# Side-chain preferences at a nanobody interface with adenosylhomocysteinase

Adenosylhomocysteinase target sequence: MNQPAVSAPTHVDYKVADITLADWGRREIRIAETEMPALMAIRARYRDSQPLAGARIAGCIHMTIQTAVLIETLIDLGASVRWSSCNIFSTQDHAAAAIAAAGIPVFAWKGETEEEFWWCIEQTVAGPDDWTPNLVLDDGGDLTALLHDQRPELLDAIHGISEETTTGVHRLLDMWRRARSRCRPSMSTTR

Starting nanobody (VHH) sequence: QVQLVETGGGLVQPGGSLRLSCAASGFEFEGFVMGWARQVPGKGLEWVSYINAGGTARYQSSVKGRFTISRDNAKSTVYLQMNSLKPEDTAVYYCARILRAFPEDFTRSSLAYWGQGTQVTVSS

Here is the predicted structure of the unmutated complex.
């Protein structure tokens, strides 16, 4: 009379060196938040208005504790993100583990091979439920090159690409706001 | 030390409602995927729902539309509101901190930490 067990979904939407480093990474993120008051002020100012709602961000930037604070700021403002590192040696594995443990798609570990590096970037440009990016944060140009060389069909939906290592959240907000305004008609005045 | 304590189980008639609570301590609660699993008699452990740190929730198909997961990070508490309960929902419900952001193989090893469970019985 027993029914078969119902299993969980069959895939994992992250890859990191060691997910058990997440508690350490989380403690370091908490410390870094106290050292990054500009980002915390942005969360407080914008959390309620959700200015990045609808933004789907593919990121390829060093996966460090500081980048983790940035990622979580983008999410707090309403974005969904998918993230890889722009360098095979720069990932702080505890930062990547904390982001993965928070339920955020991240594909990065210290010591990636060249083949693994490109595989990680590929995971950021497509996700479950037909997720594809409409904004790109790219340090070093490898994500942009992948899009042009292997996935050019995705470029039509991408409203902005930042290739600067120091892109601030305000610049990203401006890019997204402008992209949304260009795509939406004005409020109707037919009354 | 990580502790997860479930409350709110009980006996309820079909069509009734229950709200489960899970008080968490010993870790930075706000930074982790939290969820509910259940042990149905004669079956393995199965996932019910989970909610990531940002509040995005997922549900098993058999409970979608009837159950709602939520979290209160200030109180380090995760909730499961269960409406329109059916006899098939009878199980021990466990609160868990989930190792994987989107669990693929949901077994006891998928749960980093889990509580003692609370019994939910749906019966006339």
């Amino acid at each position: 009379m027993n029914q078969p067990a119902v299993s969980a979904p069959t895939h994992v939407d992250y890859k990191v060196a060691d997910i058990t480093l997440a508690d350490w990474g989380r403690r370091e993120i908490r410390i870094a938040e106290t050292e990054m008051p500009a980002l915390m002020a942005i969360r407080a100012r914008y959390r309620d208005s959700q200015p990045l709602a609808g933004a789907r961000i593919a990121g390829c930037i060093h996966m460090t504790i500081q980048t983790a604070v940035l990622i979580e700021t983008l999410i707090d403002l309403g974005a969904s993100v998918r993230w890889s590192s722009c360098n095979i040696f720069s990932t702080q594995d505890h930062a990547a583990a904390a982001i993965a443990a928070a339920g955020i798609p991240v594909f990065a570990w210290k010591g990636e091979t060249e083949e693994e590096f490109w595989w990680c970037i590929e995971q950021t440009v497509a996700g479950p439920d037909d997720w594809t990016p409409n904004l790109v944060l790219d340090d070093g140009g490898d994500l942009t090159a992948l899009l042009h060389d292997q996935r050019p069909e995705l470029l039509d939906a991408i409203h902005g690409i930042s290739e600067e290592t120091t892109t601030g959240v305000h610049r990203l907000l401006d890019m997204w706001r402008r992209a949304r305004s260009r795509c939406r008609p004005s409020m109707s005045t037919t009354r | 030390q990580v502790q997860l304590v479930e409350t709110g189980g009980g006996l309820v008639q079909p069509g009734g409602s229950l709200r489960l609570s899970c008080a968490a301590s010993g870790f930075e609660f706000e930074g982790f995927v939290m969820g509910w699993a259940r042990q149905v008699p004669g079956k393995g452990l199965e996932w019910v729902s989970y909610i990531n740190a940002g509040g995005t929730a997922r549900y098993q198909s058999s409970v979608k539309g009837r159950f709602t997961i939520s979290r209160d990070n200030a109180k380090s508490t995760v909730y499961l509101q269960m409406n329109s309960l059916k006899p098939e929902d009878t199980a021990v419900y466990y609160c868990a901190r989930i190792l994987r952001a989107f669990p693929e193989d949901f077994t006891r090893s998928s749960l980093a930490y889990w509580g003692q469970g609370t019994q939910v019985t749906v019966s006339s």

The site combined the target's N-terminal loop, a helix bearing Asp23, Arg26 and Arg30, and a helix end formed by Ala101, Ala102 and the adjoining Gly103. In the starting model, binder Phe32 and several charged side chains faced the first helix, while binder Val33 and Ala53 formed backbone hydrogen bonds with the helix end. Residues are numbered sequentially along each chain, without an antibody numbering scheme.

All structures and binding outcomes described here came from computation, and none was measured. Each mutant was compared with the parent sequence, meaning the best design at that point, and replacements were carried forward only where stated.

## Around the charged helix and CDR2

The double replacement F32L and A101S was predicted to weaken binding. Binder Phe32 in CDR1 had rested against target Asp23 and Ala101, and binder Ala101 in CDR3 against target Tyr14. The mutant could not be placed reliably, so the effects of losing the ring and adding a hydroxyl remained unresolved.

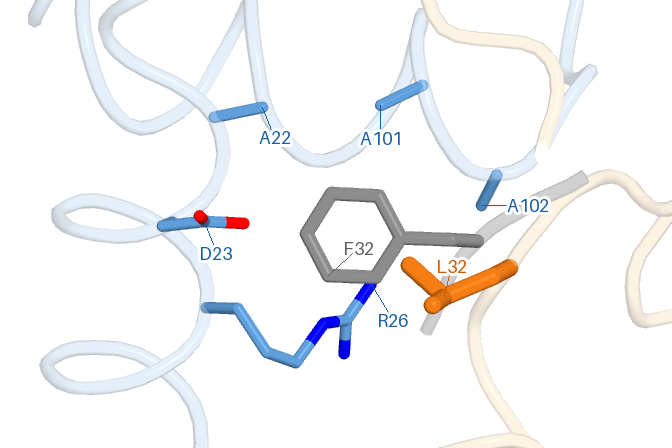
F32L is shown with the old side chain in gray, the new one in orange, and target Ala22, Asp23, Arg26, Ala101 and Ala102 in blue. Here and below, any dashes link polar atoms that lie close in one sampled model; the discussion ignores those that don't recur across predictions.

R58Y, in CDR2, was expected to enhance affinity greatly and entered the parent sequence. Arg58 had formed a salt bridge with target Asp129, whereas the tyrosine found no lasting partner. The nanobody shifted on the target, but the local contacts did not explain the gain.

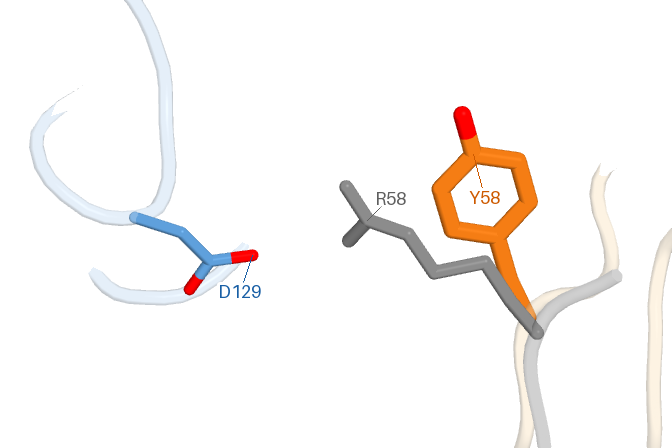
R58Y is shown with target Asp129.

Combining F32Q with F102Y was predicted to weaken binding severely. Binder Phe32 had lain against target Ala22, Asp23, Arg26 and Ala101, and Phe102 of CDR3 against target His11. No dependable model of the complex emerged. Polar glutamine may have substituted poorly for a broad ring, although its effect was not isolated.

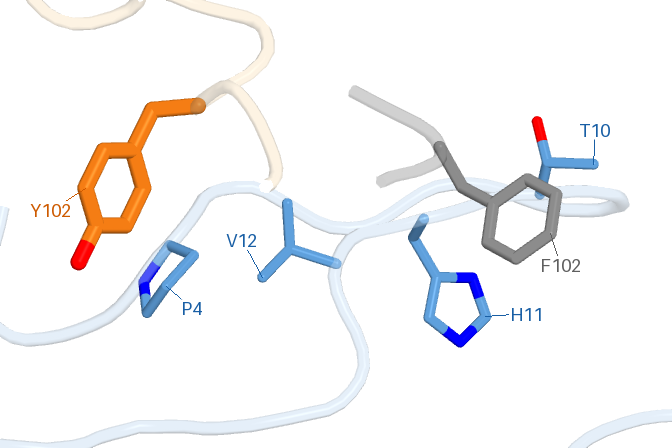
F102Y is overlaid on the parent's pose beside target Pro4, Thr10, His11 and Val12.

A large reduction in affinity was expected from F32M with R97L. These replacements removed both the Phe32 ring and the charge that paired Arg97 of CDR3 with target Asp23. Either loss could have mattered, and the mutant's binding orientation was uncertain.

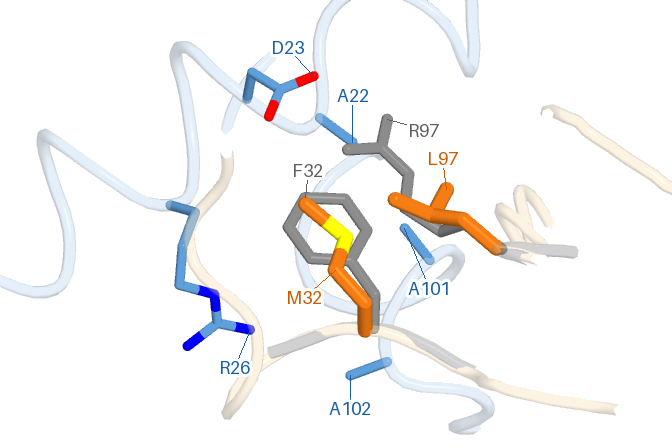
F32M and R97L are overlaid on the parent's pose near target Ala22, Asp23, Arg26 and Ala101.

## The helix end and neighbouring loops

Together, N52T and G54Y were predicted to strengthen binding substantially, and both CDR2 replacements were retained. Thr52 touched target Gly103, as asparagine had. Gly54 had lacked a stable contact, but in the adjusted pose Tyr54 lay against target Glu72, Ile75 and Ile104 and hydrogen-bonded to Glu72. A nonpolar ring tipped with a hydroxyl plausibly suited this mixed surface, though Thr52 may also have contributed.

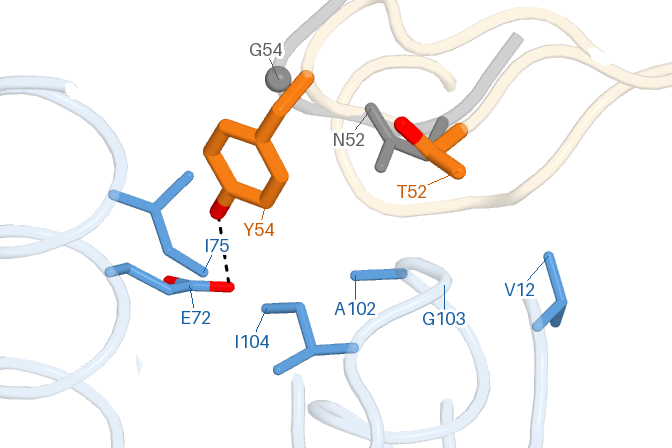
G54Y and N52T are shown with target Glu72, Ile75, Gly103 and Ile104.

The CDR3 mutant F106L was expected to have reduced affinity. Phe106 had made no persistent target contact, while leucine reached target Val6 as the binder moved. The added contact did not account for the decline; the ring may have supported the loop's shape.

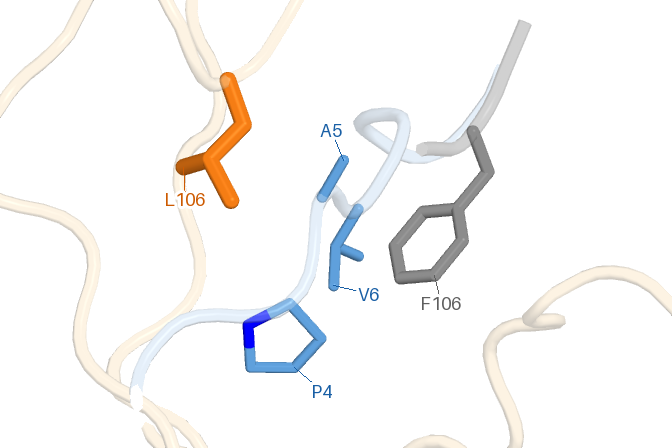
F106L is shown near target Pro4, Ala5 and Val6, with the parent overlaid on the new pose.

For V33S with A53F, the prediction was much weaker binding. The backbones of binder Val33 and Ala53 had hydrogen-bonded to those of target Ala101 and Ala102, respectively, and both residues touched Ala102. The mutant had no reliable placement. Backbone pairing requires a close approach, which added bulk or altered packing could have disturbed.

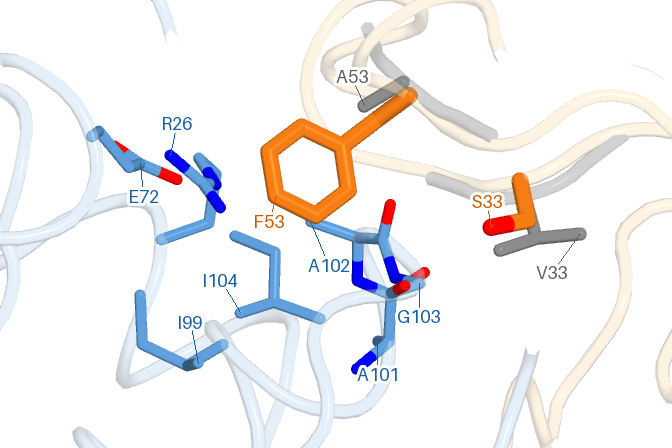
A53F and V33S are overlaid on the parent's pose near target Arg26, Glu72 and Ala101 through Ile104.

A53W alone was expected to reduce affinity sharply. The snug fit of binder Ala53 against target Ala102 gave way to a complex that could not be modelled with confidence. This single replacement suggested that position 53 had no room for a large aromatic group.

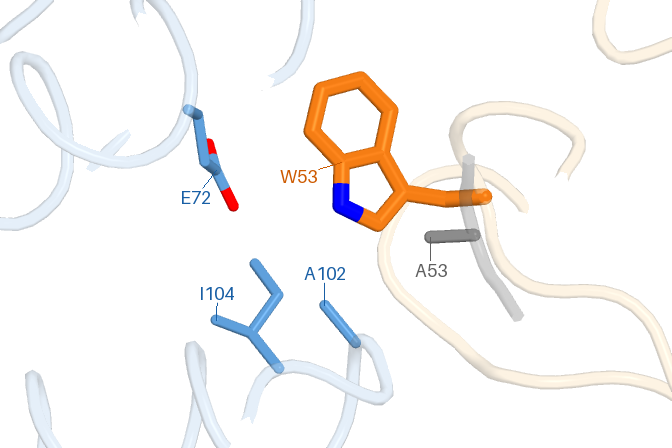
A53W is shown with target Glu72, Ala102 and Ile104.

Pairing Y54N with F102P was predicted to weaken binding markedly. Asn54 still touched target Ile75 but lost Glu72 and Ile104. Binder Phe102 had spread across target Ala8, Pro9, His11, Val12 and Asp13, whereas proline only grazed Thr10. Both replacements gave up contact surface, so neither could be assigned the whole loss.

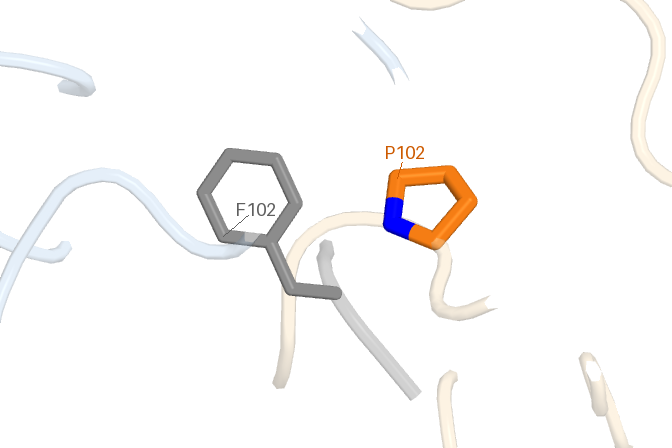
F102P is shown with the parent overlaid on the new pose and no target residue near enough to draw.

## The Arg30 edge and the N-terminal loop

E28D with A101P was expected to enhance affinity, and this mutant became the parent sequence. Asp28 in CDR1 preserved the glutamate's contact with target Arg26 and its salt bridge to Arg30. Binder Pro101 settled against target Tyr14, where alanine had by then only brushed Val12. Meanwhile, binder Glu30 lost its salt bridge to target Arg30, and binder Leu99 its backbone hydrogen bond to Tyr14. Proline may have compensated through packing and a stiffer CDR3, but it was not tested alone.

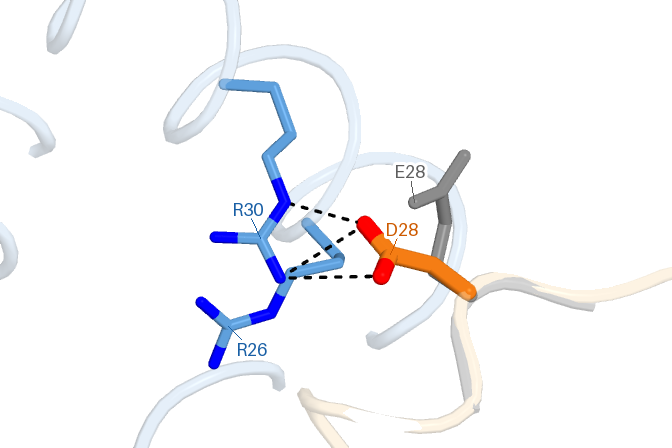
E28D is shown with target Arg26 and Arg30.

Weaker binding was predicted for D28K with Y58F. Lys28 stayed against target Arg26 but could not pair with Arg30, probably a poor setting for a positive charge. Binder Tyr58 had come to rest on target Val6 and Pro9, of which phenylalanine kept only Pro9. A restored salt bridge from binder Glu30 did not offset the changes, nor did new contacts from binder Tyr50 and Phe102 to target Pro9 and Asp13.

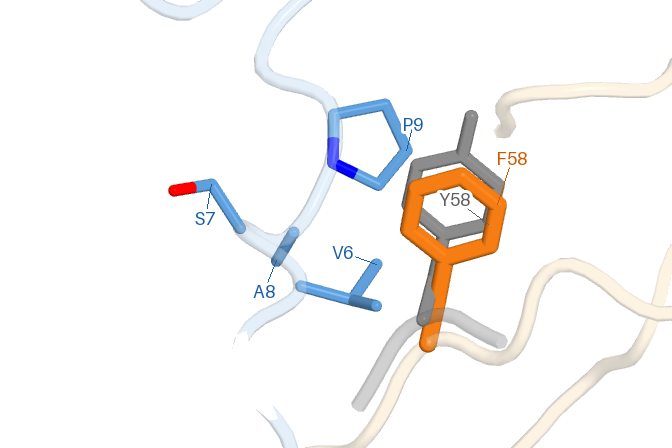
Y58F is shown with target Val6, Ser7, Ala8 and Pro9.

L111F, in CDR3, was expected to reduce affinity. Neither side chain engaged the target consistently, and binder Phe102 even gained contact with target Val12. The contacts left this outcome unexplained.

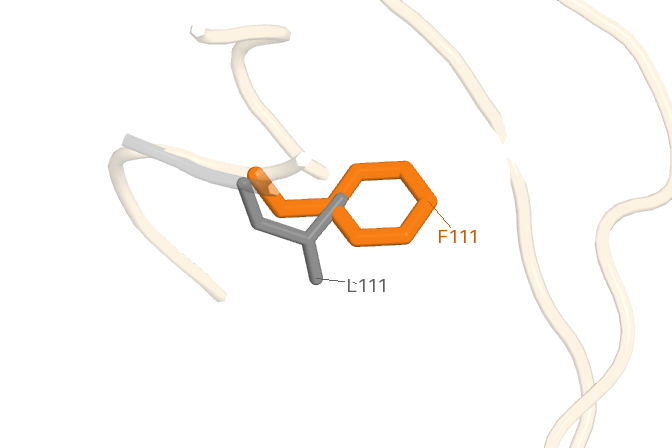
L111F is shown with no target residue close enough to draw.

## CDR2 and the flanking CDR1 and CDR3 contacts

The CDR2 replacements A53S and A57F were predicted to weaken binding. Ser53 kept the alanine's interactions with target Ala102 and added a hydrogen bond to its backbone. Phe57 lost the faint contact that Ala57 had made with target Val6. The cost of burying a hydroxyl or accommodating the ring may have outweighed the new bond.

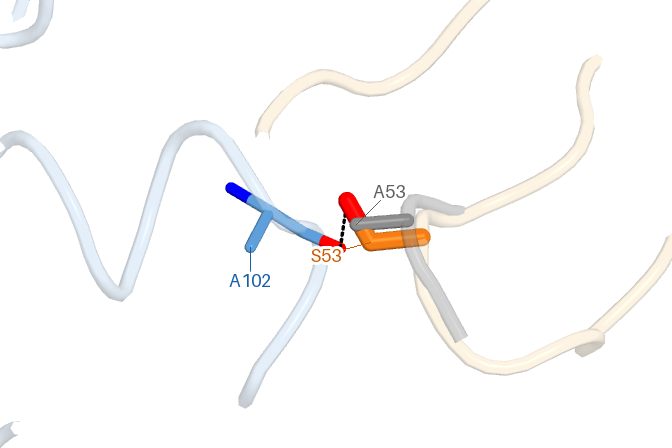
A53S is shown with target Ala102.

Affinity was expected to fall with Y54V. Valine retained target Ile75 but gave up Ile104 and Glu72, including the hydrogen bond. This isolated the value of binder Tyr54 and suggested that hydrophobicity could not replace its reach and polar tip.

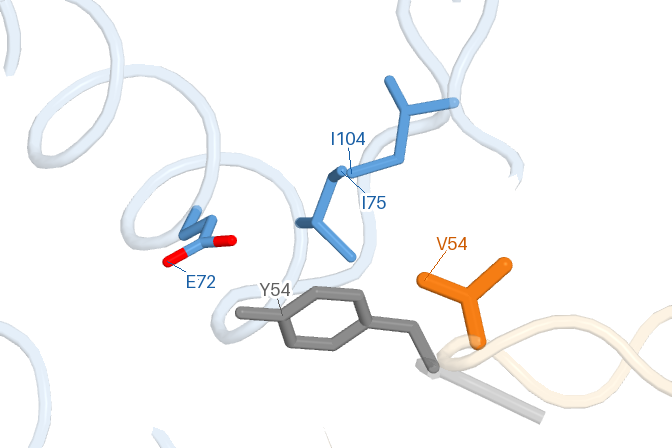
Y54V is shown with target Glu72, Ile75 and Ile104.

E30D with R108E left predicted binding essentially unchanged and was not carried forward. Either acid at binder position 30 only skimmed target Arg30, and position 108 in CDR3 had no regular partner with either charge. Both appeared peripheral to the interface.

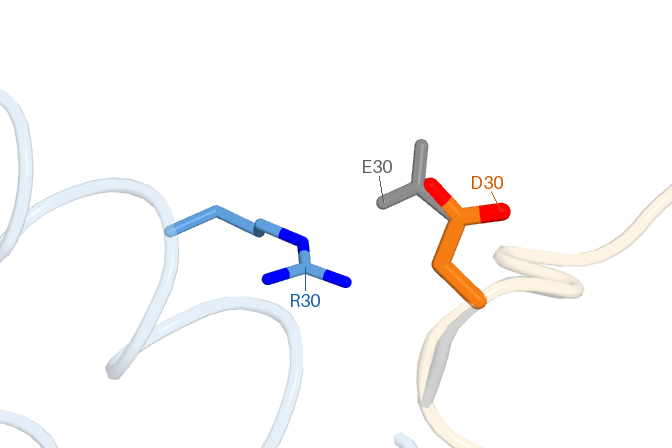
Binder replacement E30D is shown with target Arg30.

The mutant carrying D28E and Y58K was expected to have far lower affinity. Glu28 maintained the contacts with target Arg26 and Arg30, but Lys58 exchanged the tyrosine's packing against Val6 and Pro9 for a salt bridge to Asp129. The pose changed, and binder Glu30, Pro101 and Glu104 gained contacts with target Arg30, Ala101 and Val12, respectively. Considered alongside the earlier Arg58, this suggested that a positive side chain here encouraged a less favorable orientation.

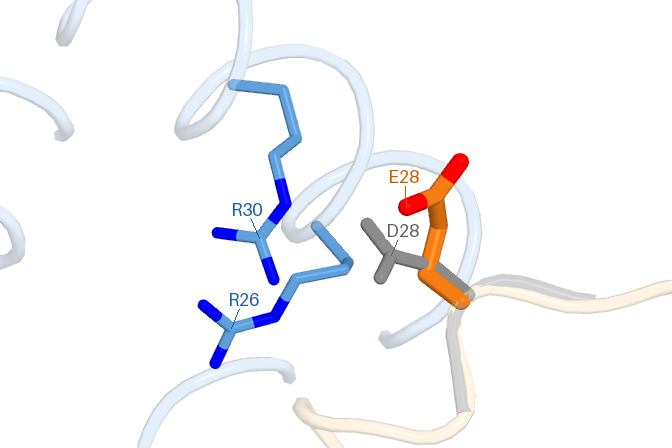
D28E is shown with target Arg26 and Arg30.

When D28E was instead paired with P101V, binding was predicted to weaken. Glu28 again kept its partners and binder Glu30 regained its salt bridge, but in the shifted complex Val101 lost target Tyr14 and scarcely reached Pro9. This fitted a preference for proline, without excluding a cost from the longer acid at position 28.

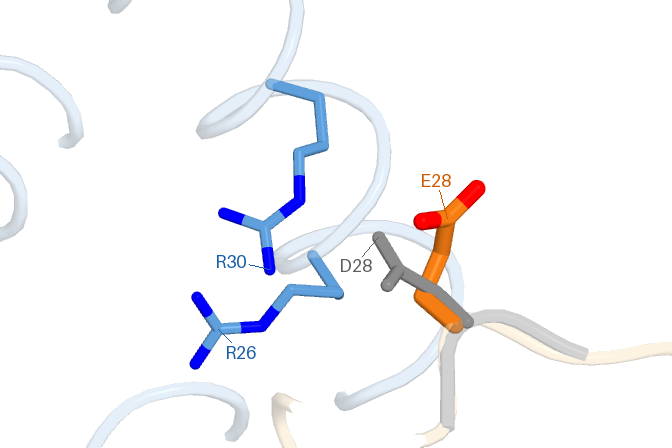
D28E is drawn beside target Arg26 and Arg30.

R97N with F102Y was expected to reduce affinity greatly. Asn97 lost the salt bridge to target Asp23 and found no substitute. Tyr102 kept target Pro9, added His11 and Val12, and hydrogen-bonded to the Asp13 backbone, while binder Tyr58 and Leu99 gained contacts with target Ala8 and Tyr14. A decline despite these additions pointed to the salt bridge, although neither replacement was examined alone.

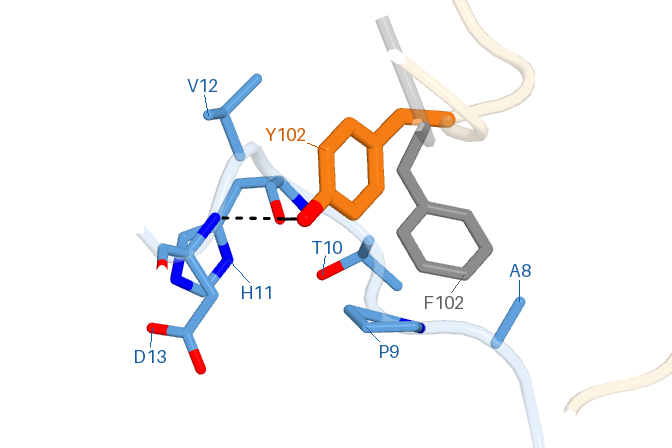
F102Y is shown with target residues Ala8 through Asp13.

## The assembled interface

The best design carried E28D, N52T, G54Y, R58Y and A101P. Its interface was modelled with confidence, and it was predicted to bind far more strongly than the starting nanobody.

Final sequence: QVQLVETGGGLVQPGGSLRLSCAASGFDFEGFVMGWARQVPGKGLEWVSYITAYGTAYYQSSVKGRFTISRDNAKSTVYLQMNSLKPEDTAVYYCARILRPFPEDFTRSSLAYWGQGTQVTVSS

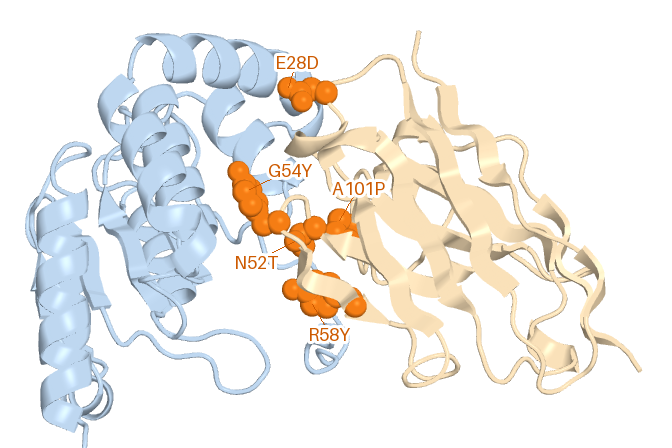
The whole final complex is shown with the target in pale blue, the binder in pale orange, and side chains differing from the start as orange spheres.

Along the target's charged helix, the predictions favored an acid at binder position 28 facing Arg30, an arginine at 97 facing Asp23, and phenylalanine at 32, although this evidence came from paired replacements. At the helix end, they favored binder Val33 and a small Ala53 for close backbone pairing, with Thr52 beside target Gly103 and Tyr54 spanning target Glu72, Ile75 and Ile104. The target's N-terminal loop was best matched by rings, namely binder Trp47, Tyr58, Pro101 and Phe102, with binder Leu99 against nearby target Ile19.

The predictions argued against bulk at binder position 53, short side chains at 54, positive charge at 28 or 58, and loss of Phe32 or Arg97. They also favored keeping binder Phe106 and Leu111, even though neither held a steady contact with the target.